# Mutating a helical minibinder against a DUF371 protein

## The starting design

The target is a DUF371 domain-containing protein from a Thermoproteota archaeon.

Target sequence: MRFHSEAAFAVRARGHPNVRARHRTTMEVTRDDYLTERGDCILAIEADAACSDVPDWLREHLRSGGWVLIELEVETEGGGGGEAFSFRARGDPRLTLASDRSIVIRRSSYVDDRTLAVLAEAAAADVPRSMVRALRAGARLTLTVRPLVGGAGAEGDHRNP

Starting binder, 63 residues: MKYSEKYFILLEILKILKELLKILDKEYKKTGDQEVSTMIDEVLELIDIVQHKIDEEERKARQ

In silico complex, binder last:
Amino acid sequence: MRFHSEAAFAVRARGHPNVRARHRTTMEVTRDDYLTERGDCILAIEADAACSDVPDWLREHLRSGGWVLIELEVETEGGGGGEAFSFRARGDPRLTLASDRSIVIRRSSYVDDRTLAVLAEAAAADVPRSMVRALRAGARLTLTVRPLVGGAGAEGDHRNP
Amino acid sequence: MKYSEKYFILLEILKILKELLKILDKEYKKTGDQEVSTMIDEVLELIDIVQHKIDEEERKARQ
């Protein structure tokens, strides 16, 4: 069976002049309305959702260790289409999805309340620099999470640090 | 299995980093301070580095 789920969970946020996106193992979007100059993993602020807002159907998929497709889309002034970047990540039975402040995606298998997915194929440092420049200029970000079923291949391993 | 002295040092470093992470996590839950979450992410990067080195030592010990 080869198909993508029609369901998606979308988070909307905006960039900030302090976006650096240089963290090698993590990326984050946050509900916070500020970003300090030291934040290397935060891509966008004023997110309209956090881990605690993940709907039950996606929460169930993630906690079963299911894979997801993560898509980042930035759009510039004018609201037209922009750049997109996608990668895969995996759920984990240890996920609490309890944070009401942010969503973190990790290359590692570390889990805390902010963690949505682990074993990600990308982190903040892998986001195209053209997208990072747009975010530093205040572009809007949409982060979309889609469960991968049937056509995603064998379930991958994960290792806990 | 025969592990090097380096292996045991790395395990101790990992233990210390994980304890620091617990302290930072508690502080972040209390304050929501982004400087604390930045420190969490820095510690996680160090944990990843140390864990890879531990994995290498374990592989060497598997003869």
């Amino acid at each position: 069976m080869r198909f993508h789920s029609e369901a998606a969970f979308a988070v909307r946020a905006r960039g900030h002049p302090n976006v650096r996106a240089r963290h090698r193992t993590t990326m984050e979007v946050t509900r916070d309305d500020y970003l300090t100059e030291r934040g290397d993993c935060i891509l966008a602020i004023e997110a309209d959702a956090a881990c605690s807002d993940v709907p039950d159907w996606l929460r169930e998929h993630l906690r079963s260790g299911g894979w997801v497709l993560i898509e980042l889309e930035v759009e510039t002034e004018g609201g037209g289409g922009g750049e997109a970047f996608s990668f895969r990540a995996r759920g984990d039975p240890r996920l609490t999805l309890a944070s009401d402040r942010s969503i973190v995606i990790r290359r590692s298998s570390y889990v805390d309340d902010r963690t949505l997915a682990v074993l990600a194929e990308a982190a903040a440092a892998d986001v195209p620099r053209s997208m990072v420049r747009a975010l530093r200029a205040g572009a809007r970000l949409t982060l979309t999470v889609r469960p991968l079923v049937g056509g995603a291949g064998a379930e991958g391993d994960h290792r806990n640090p | 299995m025969k592990y090097s002295e380096k292996y045991f040092i790395l395990l101790e470093i990992l233990k210390i980093l994980k304890e620091l992470l617990k302290i930072l996590d508690k502080e972040y839950k209390k304050t929501g301070d982004q400087e604390v979450s930045t420190m969490i992410d820095e510690v996680l990067e160090l944990i990843d580095i140390v864990q890879h080195k531990i994995d290498e030592e374990e592989r060497k010990a598997r003869q």

All structures and binding effects described here are computed predictions, not measurements.

Binder helix 2 supplies most of the contacts. Its Q34 hydrogen-bonds to target D32 and to the backbone of target Y34 and T36. Binder T38 packs against target R38, which also forms a salt bridge with binder E42. Binder D41 pairs with target R114 but lies near the like-charged target E28, and both D41 and binder E45 rest against target H23.

Binder L44 joins L21 of helix 1 against target Y110, while binder Y28 leans on target R114. In the connecting loop, the backbone of binder G32 hydrogen-bonds to target R101. This design is the first baseline.

## Step 1: K29A + D41S

Predicted binding is essentially unchanged by K29A + D41S. Binder K29, on helix 1, only grazes target D113, and alanine makes no lasting contact. On helix 2, S41 keeps its contacts with target H23 and gives up both the R114 salt bridge and the proximity to E28. These changes may offset each other, perhaps helped by a new hydrogen bond from binder S37 to target R114. The baseline stays.

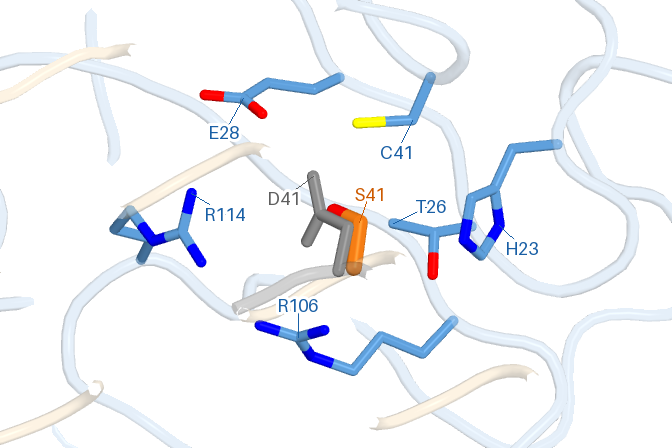
D41S near target H23, E28 and R114, with the old side chain gray, the new one orange and target residues blue. In every panel, a dashed line is a polar contact in that particular model; some don't hold up in repeat predictions, and the text doesn't count them.

## Step 2: I40D

I40D is predicted to impair binding and is dropped. Binder I40, on helix 2, only brushes target R114, and the variant has no reliable pose to inspect. Replacing a hydrophobic side chain with a charge might disturb the binder's own packing.

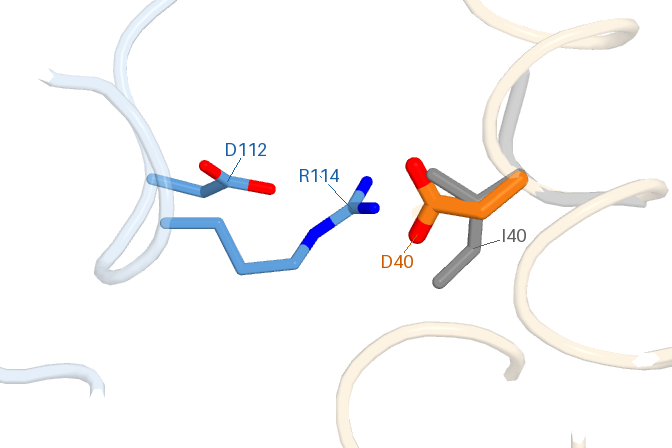
I40D overlaid on the baseline pose, near target D112 and R114.

## Step 3: K18E + E35Q

With K18E + E35Q, predicted binding is reduced, so neither is kept. Binder K18, on helix 1, has no lasting target contact, and E35, on helix 2, lightly touches target T36 and R38. The variant cannot be placed with confidence, and these sparse contacts do not explain the loss.

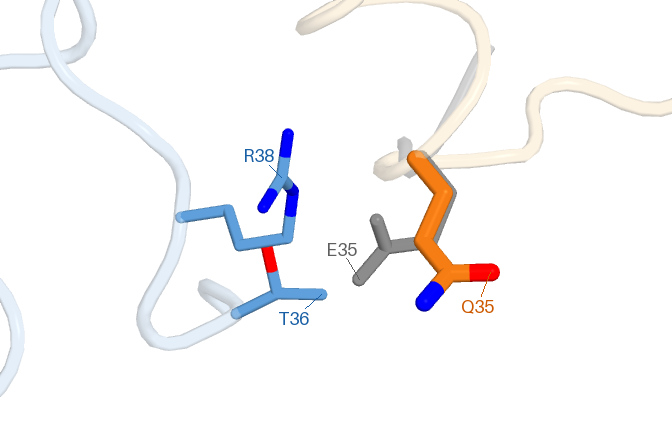
E35Q overlaid on the baseline pose, beside target T36 and R38.

## Step 4: D25Y + E42L

D25Y + E42L reduces predicted binding, and the baseline holds. Binder D25, on helix 1, makes only marginal contact with target D112. Leucine at binder position 42 cannot form the salt bridge with target R38, a possible cost, but the pose is uncertain and either mutation could be responsible.

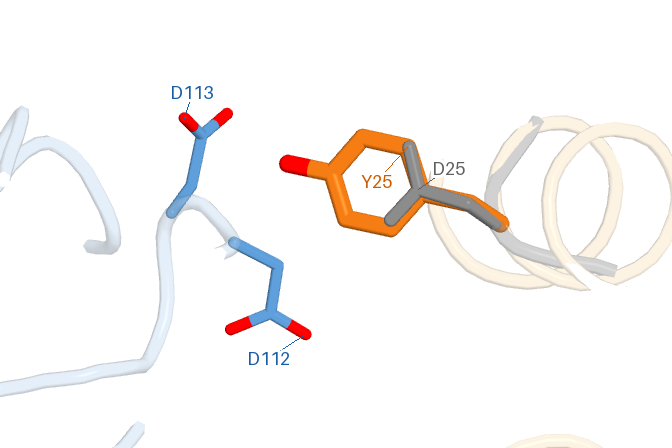
D25Y overlaid on the baseline pose, near target D112 and D113.

## Step 5: D48Y

D48Y is predicted to improve binding greatly and becomes the baseline. The aspartate on binder helix 2 hardly reaches target T25, whereas tyrosine packs against target R24, T25 and R107. A broad aromatic ring can lie along arginine side chains, which probably suits this patch.

The pose also shifts. Binder D25 now packs against target Y110, and binder Y28 engages target D112 and D113, while binder G32 loses its bond to target R101.

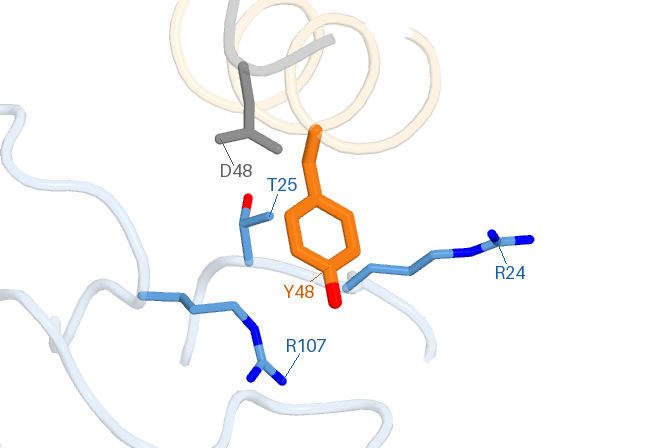
D48Y beside target R24, T25 and R107.

## Step 6: D25R

Predicted binding is sharply reduced by D25R, which is discarded. Both side chains hydrogen-bond to and pack against target Y110, so the local contacts do not explain the drop. The binder shifts, and its Y28 loses target D112 and D113. A long, positive side chain may be hard to accommodate on this arginine-rich surface.

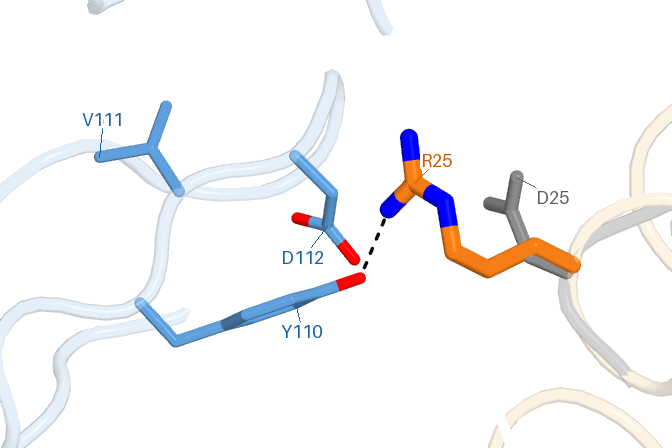
D25R near target Y110, V111 and D112, with the old binder overlaid on the new pose.

## Step 7: Y28W + D41Y

Y28W + D41Y is predicted to impair binding, leaving the baseline in place. Binder W28 packs against target R101 and R114 instead of D112 and D113. Binder Y41 packs broadly and hydrogen-bonds to target E28 and R114, but forfeits the aspartate's salt bridges with target R106 and R114. As the pose shifts, binder D25 also leaves target Y110. The added bulk apparently does not repay these losses, though the two mutations cannot be separated.

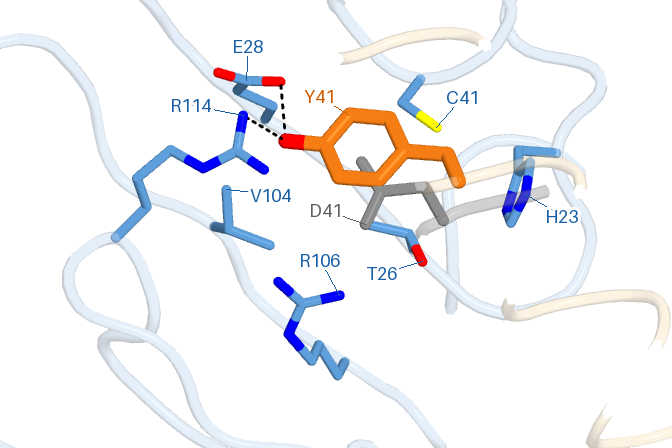
D41Y among target H23, T26, E28, R106 and R114.

## Step 8: E45P + Y48L

Predicted binding is greatly reduced with E45P + Y48L, and the pair is rejected. In the baseline, binder E45 packs against target H23 and R24 and hydrogen-bonds to the R24 backbone. The variant has no dependable pose. Proline tends to break helices and leucine lacks the aromatic face of Y48, so both mutations could contribute.

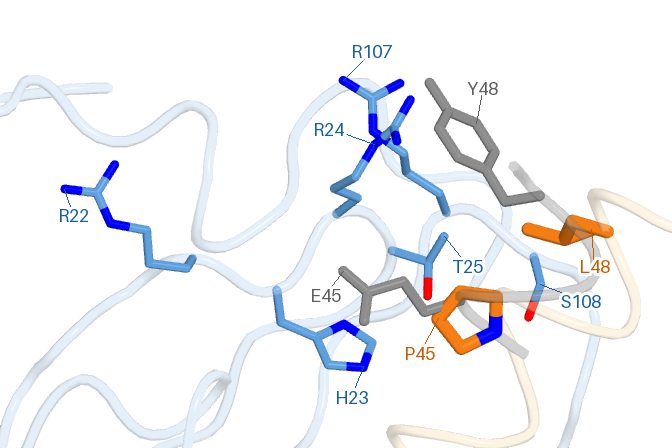
E45P + Y48L beside target H23, R24, T25 and R107.

## Step 9: D25E + D33K

D25E + D33K improves predicted binding, and both carry forward. Binder E25 keeps the hydrogen bond to target Y110, though not the packing. Binder position 33, in the loop, has no lasting target contact before or after.

In the shifted pose, binder Y28 returns to target R114 and binder Q34 settles against target Y34, while binder L21 leaves target Y110. The gain may come from this reseating, but neither mutation can claim it alone.

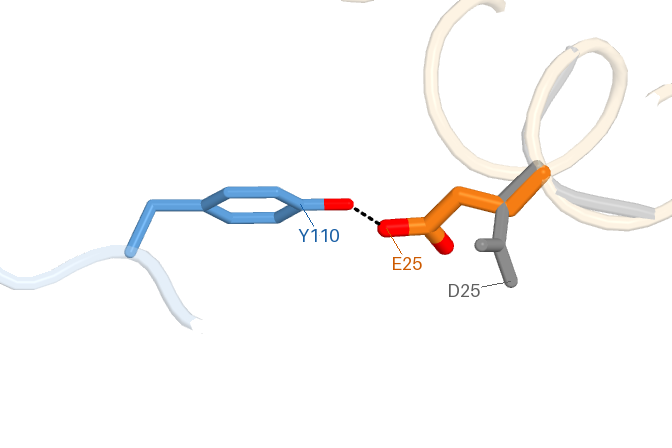
D25E beside target Y110, with the old binder overlaid on the new pose.

## Step 10: S37E + E42Q

S37E + E42Q is predicted to impair binding severely and is set aside. On helix 2, binder S37 packs against target R114. Glutamate adds salt bridges with target R101 and R114 but also approaches the acidic target E28 and D32, so repulsion may offset the attraction. Meanwhile, binder Q42 loses the salt bridge with target R38.

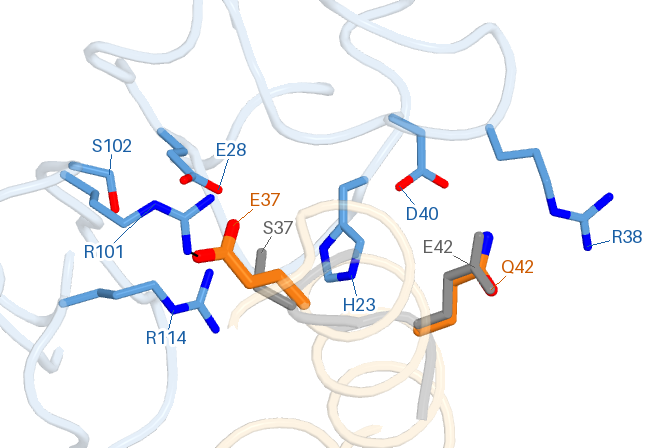
S37E + E42Q with target E28, R38, R101 and R114.

## Step 11: S37W + Y48N

Predicted binding is much reduced by S37W + Y48N, so the baseline stands. Binder W37 spreads over target E28, R101, S102 and R114, while binder N48 scarcely touches the target T25 that tyrosine packs against. Binder Q34 also loses its hold on target L35 and T36. Crowding at position 37 and loss of the ring at 48 are both plausible causes.

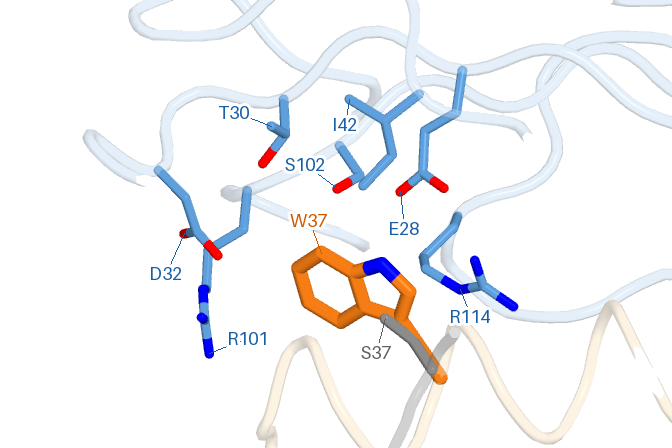
S37W among target E28, R101, S102 and R114.

## Step 12: K29N + L44V

K29N + L44V leaves predicted binding about the same and is not adopted. Binder position 29 stays clear of the target. The smaller binder V44 still packs against target Y110, joined by binder L21 and I40, which may compensate for its size. The salt bridge between binder E42 and target R38 disappears without an evident net cost.

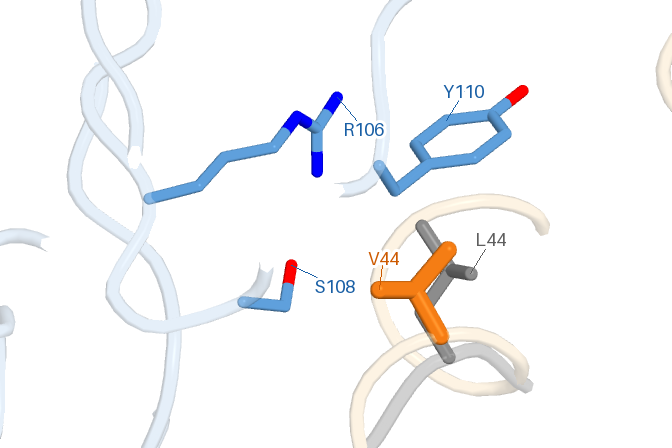
L44V near target R106, S108 and Y110.

## Step 13: Q34I + E42Q

Q34I + E42Q greatly reduces predicted binding and is discarded. Binder Q34 hydrogen-bonds to target D32 and the backbone of Y34 and T36, and packs against target Y34, L35 and I42. Isoleucine has no polar group for those bonds and makes only glancing contact. That is a likely cost, although binder Q42 also gives up the salt bridge with target R38.

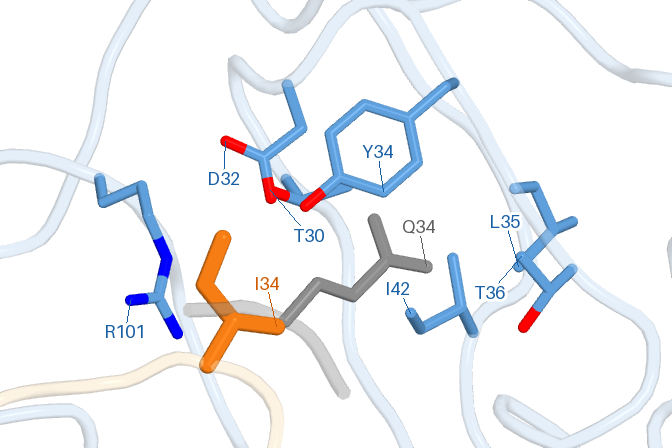
Q34I beside target D32, Y34, L35 and T36.

## Step 14: E42I + L44M

E42I + L44M is predicted to impair binding heavily, and neither is kept. The pair removes the binder's acid facing target R38 and changes the side chain resting on target Y110. With no trustworthy pose, the loss cannot be traced to either site.

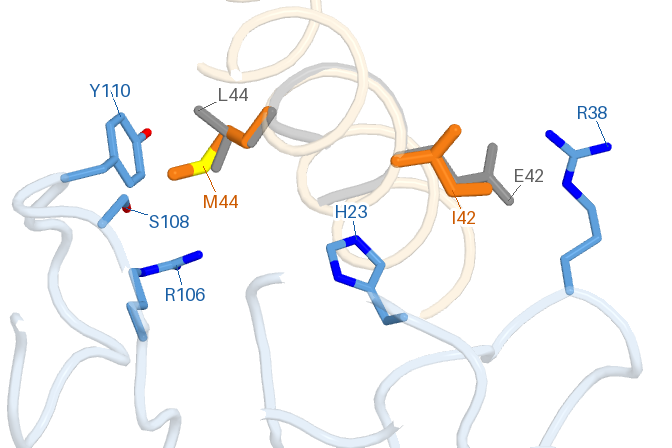
E42I + L44M overlaid on the baseline pose, near target R38 and Y110.

## Step 15: T38F

T38F strongly reduces predicted binding and is dropped. Binder F38 extends the threonine's packing from target R38 to G39 and I42. However, binder Q34, a helical turn away, loses its packing against target L35 and I42 and its bond to the T36 backbone. In this baseline, the ring seems to compete with Q34 for room.

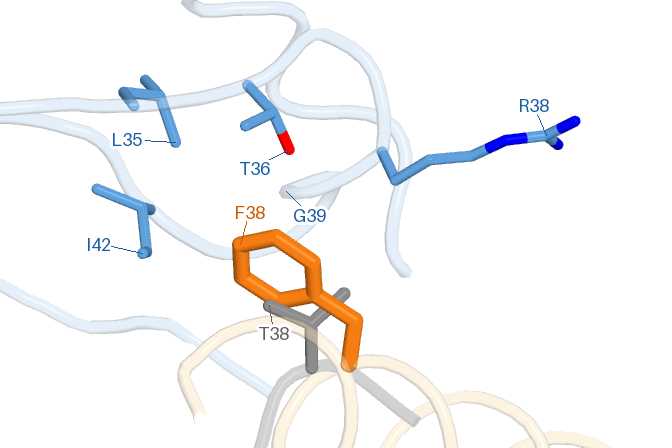
T38F near target L35, T36, R38, G39 and I42.

## Step 16: E5K + D41E

Predicted binding is improved by E5K + D41E, which becomes the baseline. Binder position 5, on helix 1, makes no lasting target contact with either residue. Binder E41 keeps the salt bridges with target R106 and R114, and now packs against and hydrogen-bonds to target T26. Its nearby like charge becomes target D112 instead of E28, and binder L21 regains target Y110. The longer reach of glutamate is a plausible reason for the gain, though E5K may contribute.

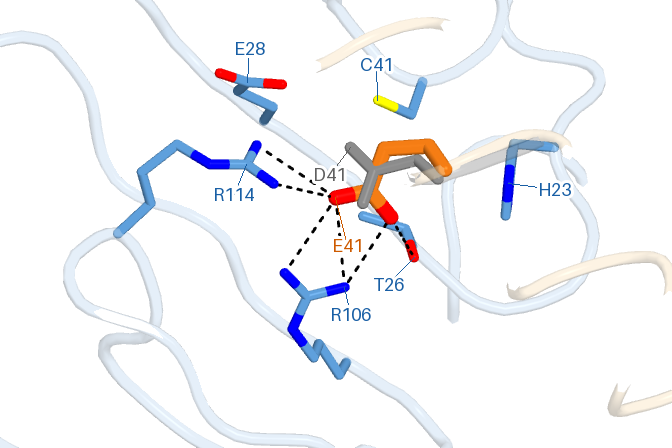
D41E among target H23, T26, R106 and R114.

## Step 17: T38F + E42N

With T38F + E42N, predicted binding is roughly unchanged, and the baseline stays. Binder F38 again packs against target R38, G39 and I42, and binder Q34 again loses target T36 and I42. Binder N42 forms no salt bridge with target R38, while binder Y48 gains target S108. The contacts do not explain why F38 is tolerated here, since both its partner mutation and the baseline differ from step 15.

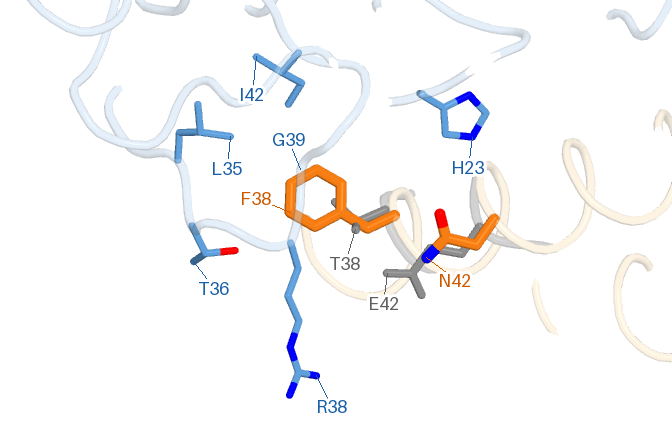
T38F + E42N near target H23, R38, G39 and I42.

## The best design

The best design comes from step 16 and carries E5K + D25E + D33K + D41E + D48Y. Its predicted binding is greatly improved over the start, and its interface is modelled with confidence.

Final binder: MKYSKKYFILLEILKILKELLKILEKEYKKTGKQEVSTMIEEVLELIYIVQHKIDEEERKARQ

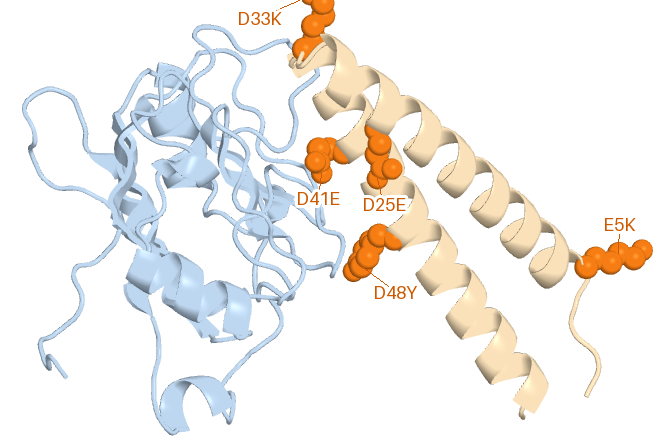
The final complex, with the target pale blue, the binder pale orange and side chains that differ from the start as orange spheres.

## What this target wants

The predictions favor a binder that lays helix 2 along the target's arginine-rich surface. The clearest preference is tyrosine over aspartate at binder position 48, beside target T25. They also favor glutamate at binder 41, reaching target T26, R106 and R114, and glutamine at binder 34, bonding to the target's D32–T36 loop, though both preferences rest on paired mutations.

Around target Y110, the favored arrangement is hydrophobic packing from binder 21 and 44, with an acidic hydrogen-bond partner at binder 25. Binder Y28 covers target R114, while binder E45 and I49 meet target R24. Binder T38 and E42 are reasonable defaults against target R38, although that salt bridge appears dispensable in some settings.

The predictions argue against arginine at binder 25, aspartate at 40 and, less firmly, proline at 45 or glutamate and tryptophan at 37. Phenylalanine at 38 depends on context. Extra contacts from a bulky side chain do not ensure better predicted binding, especially when neighboring hydrogen bonds are lost.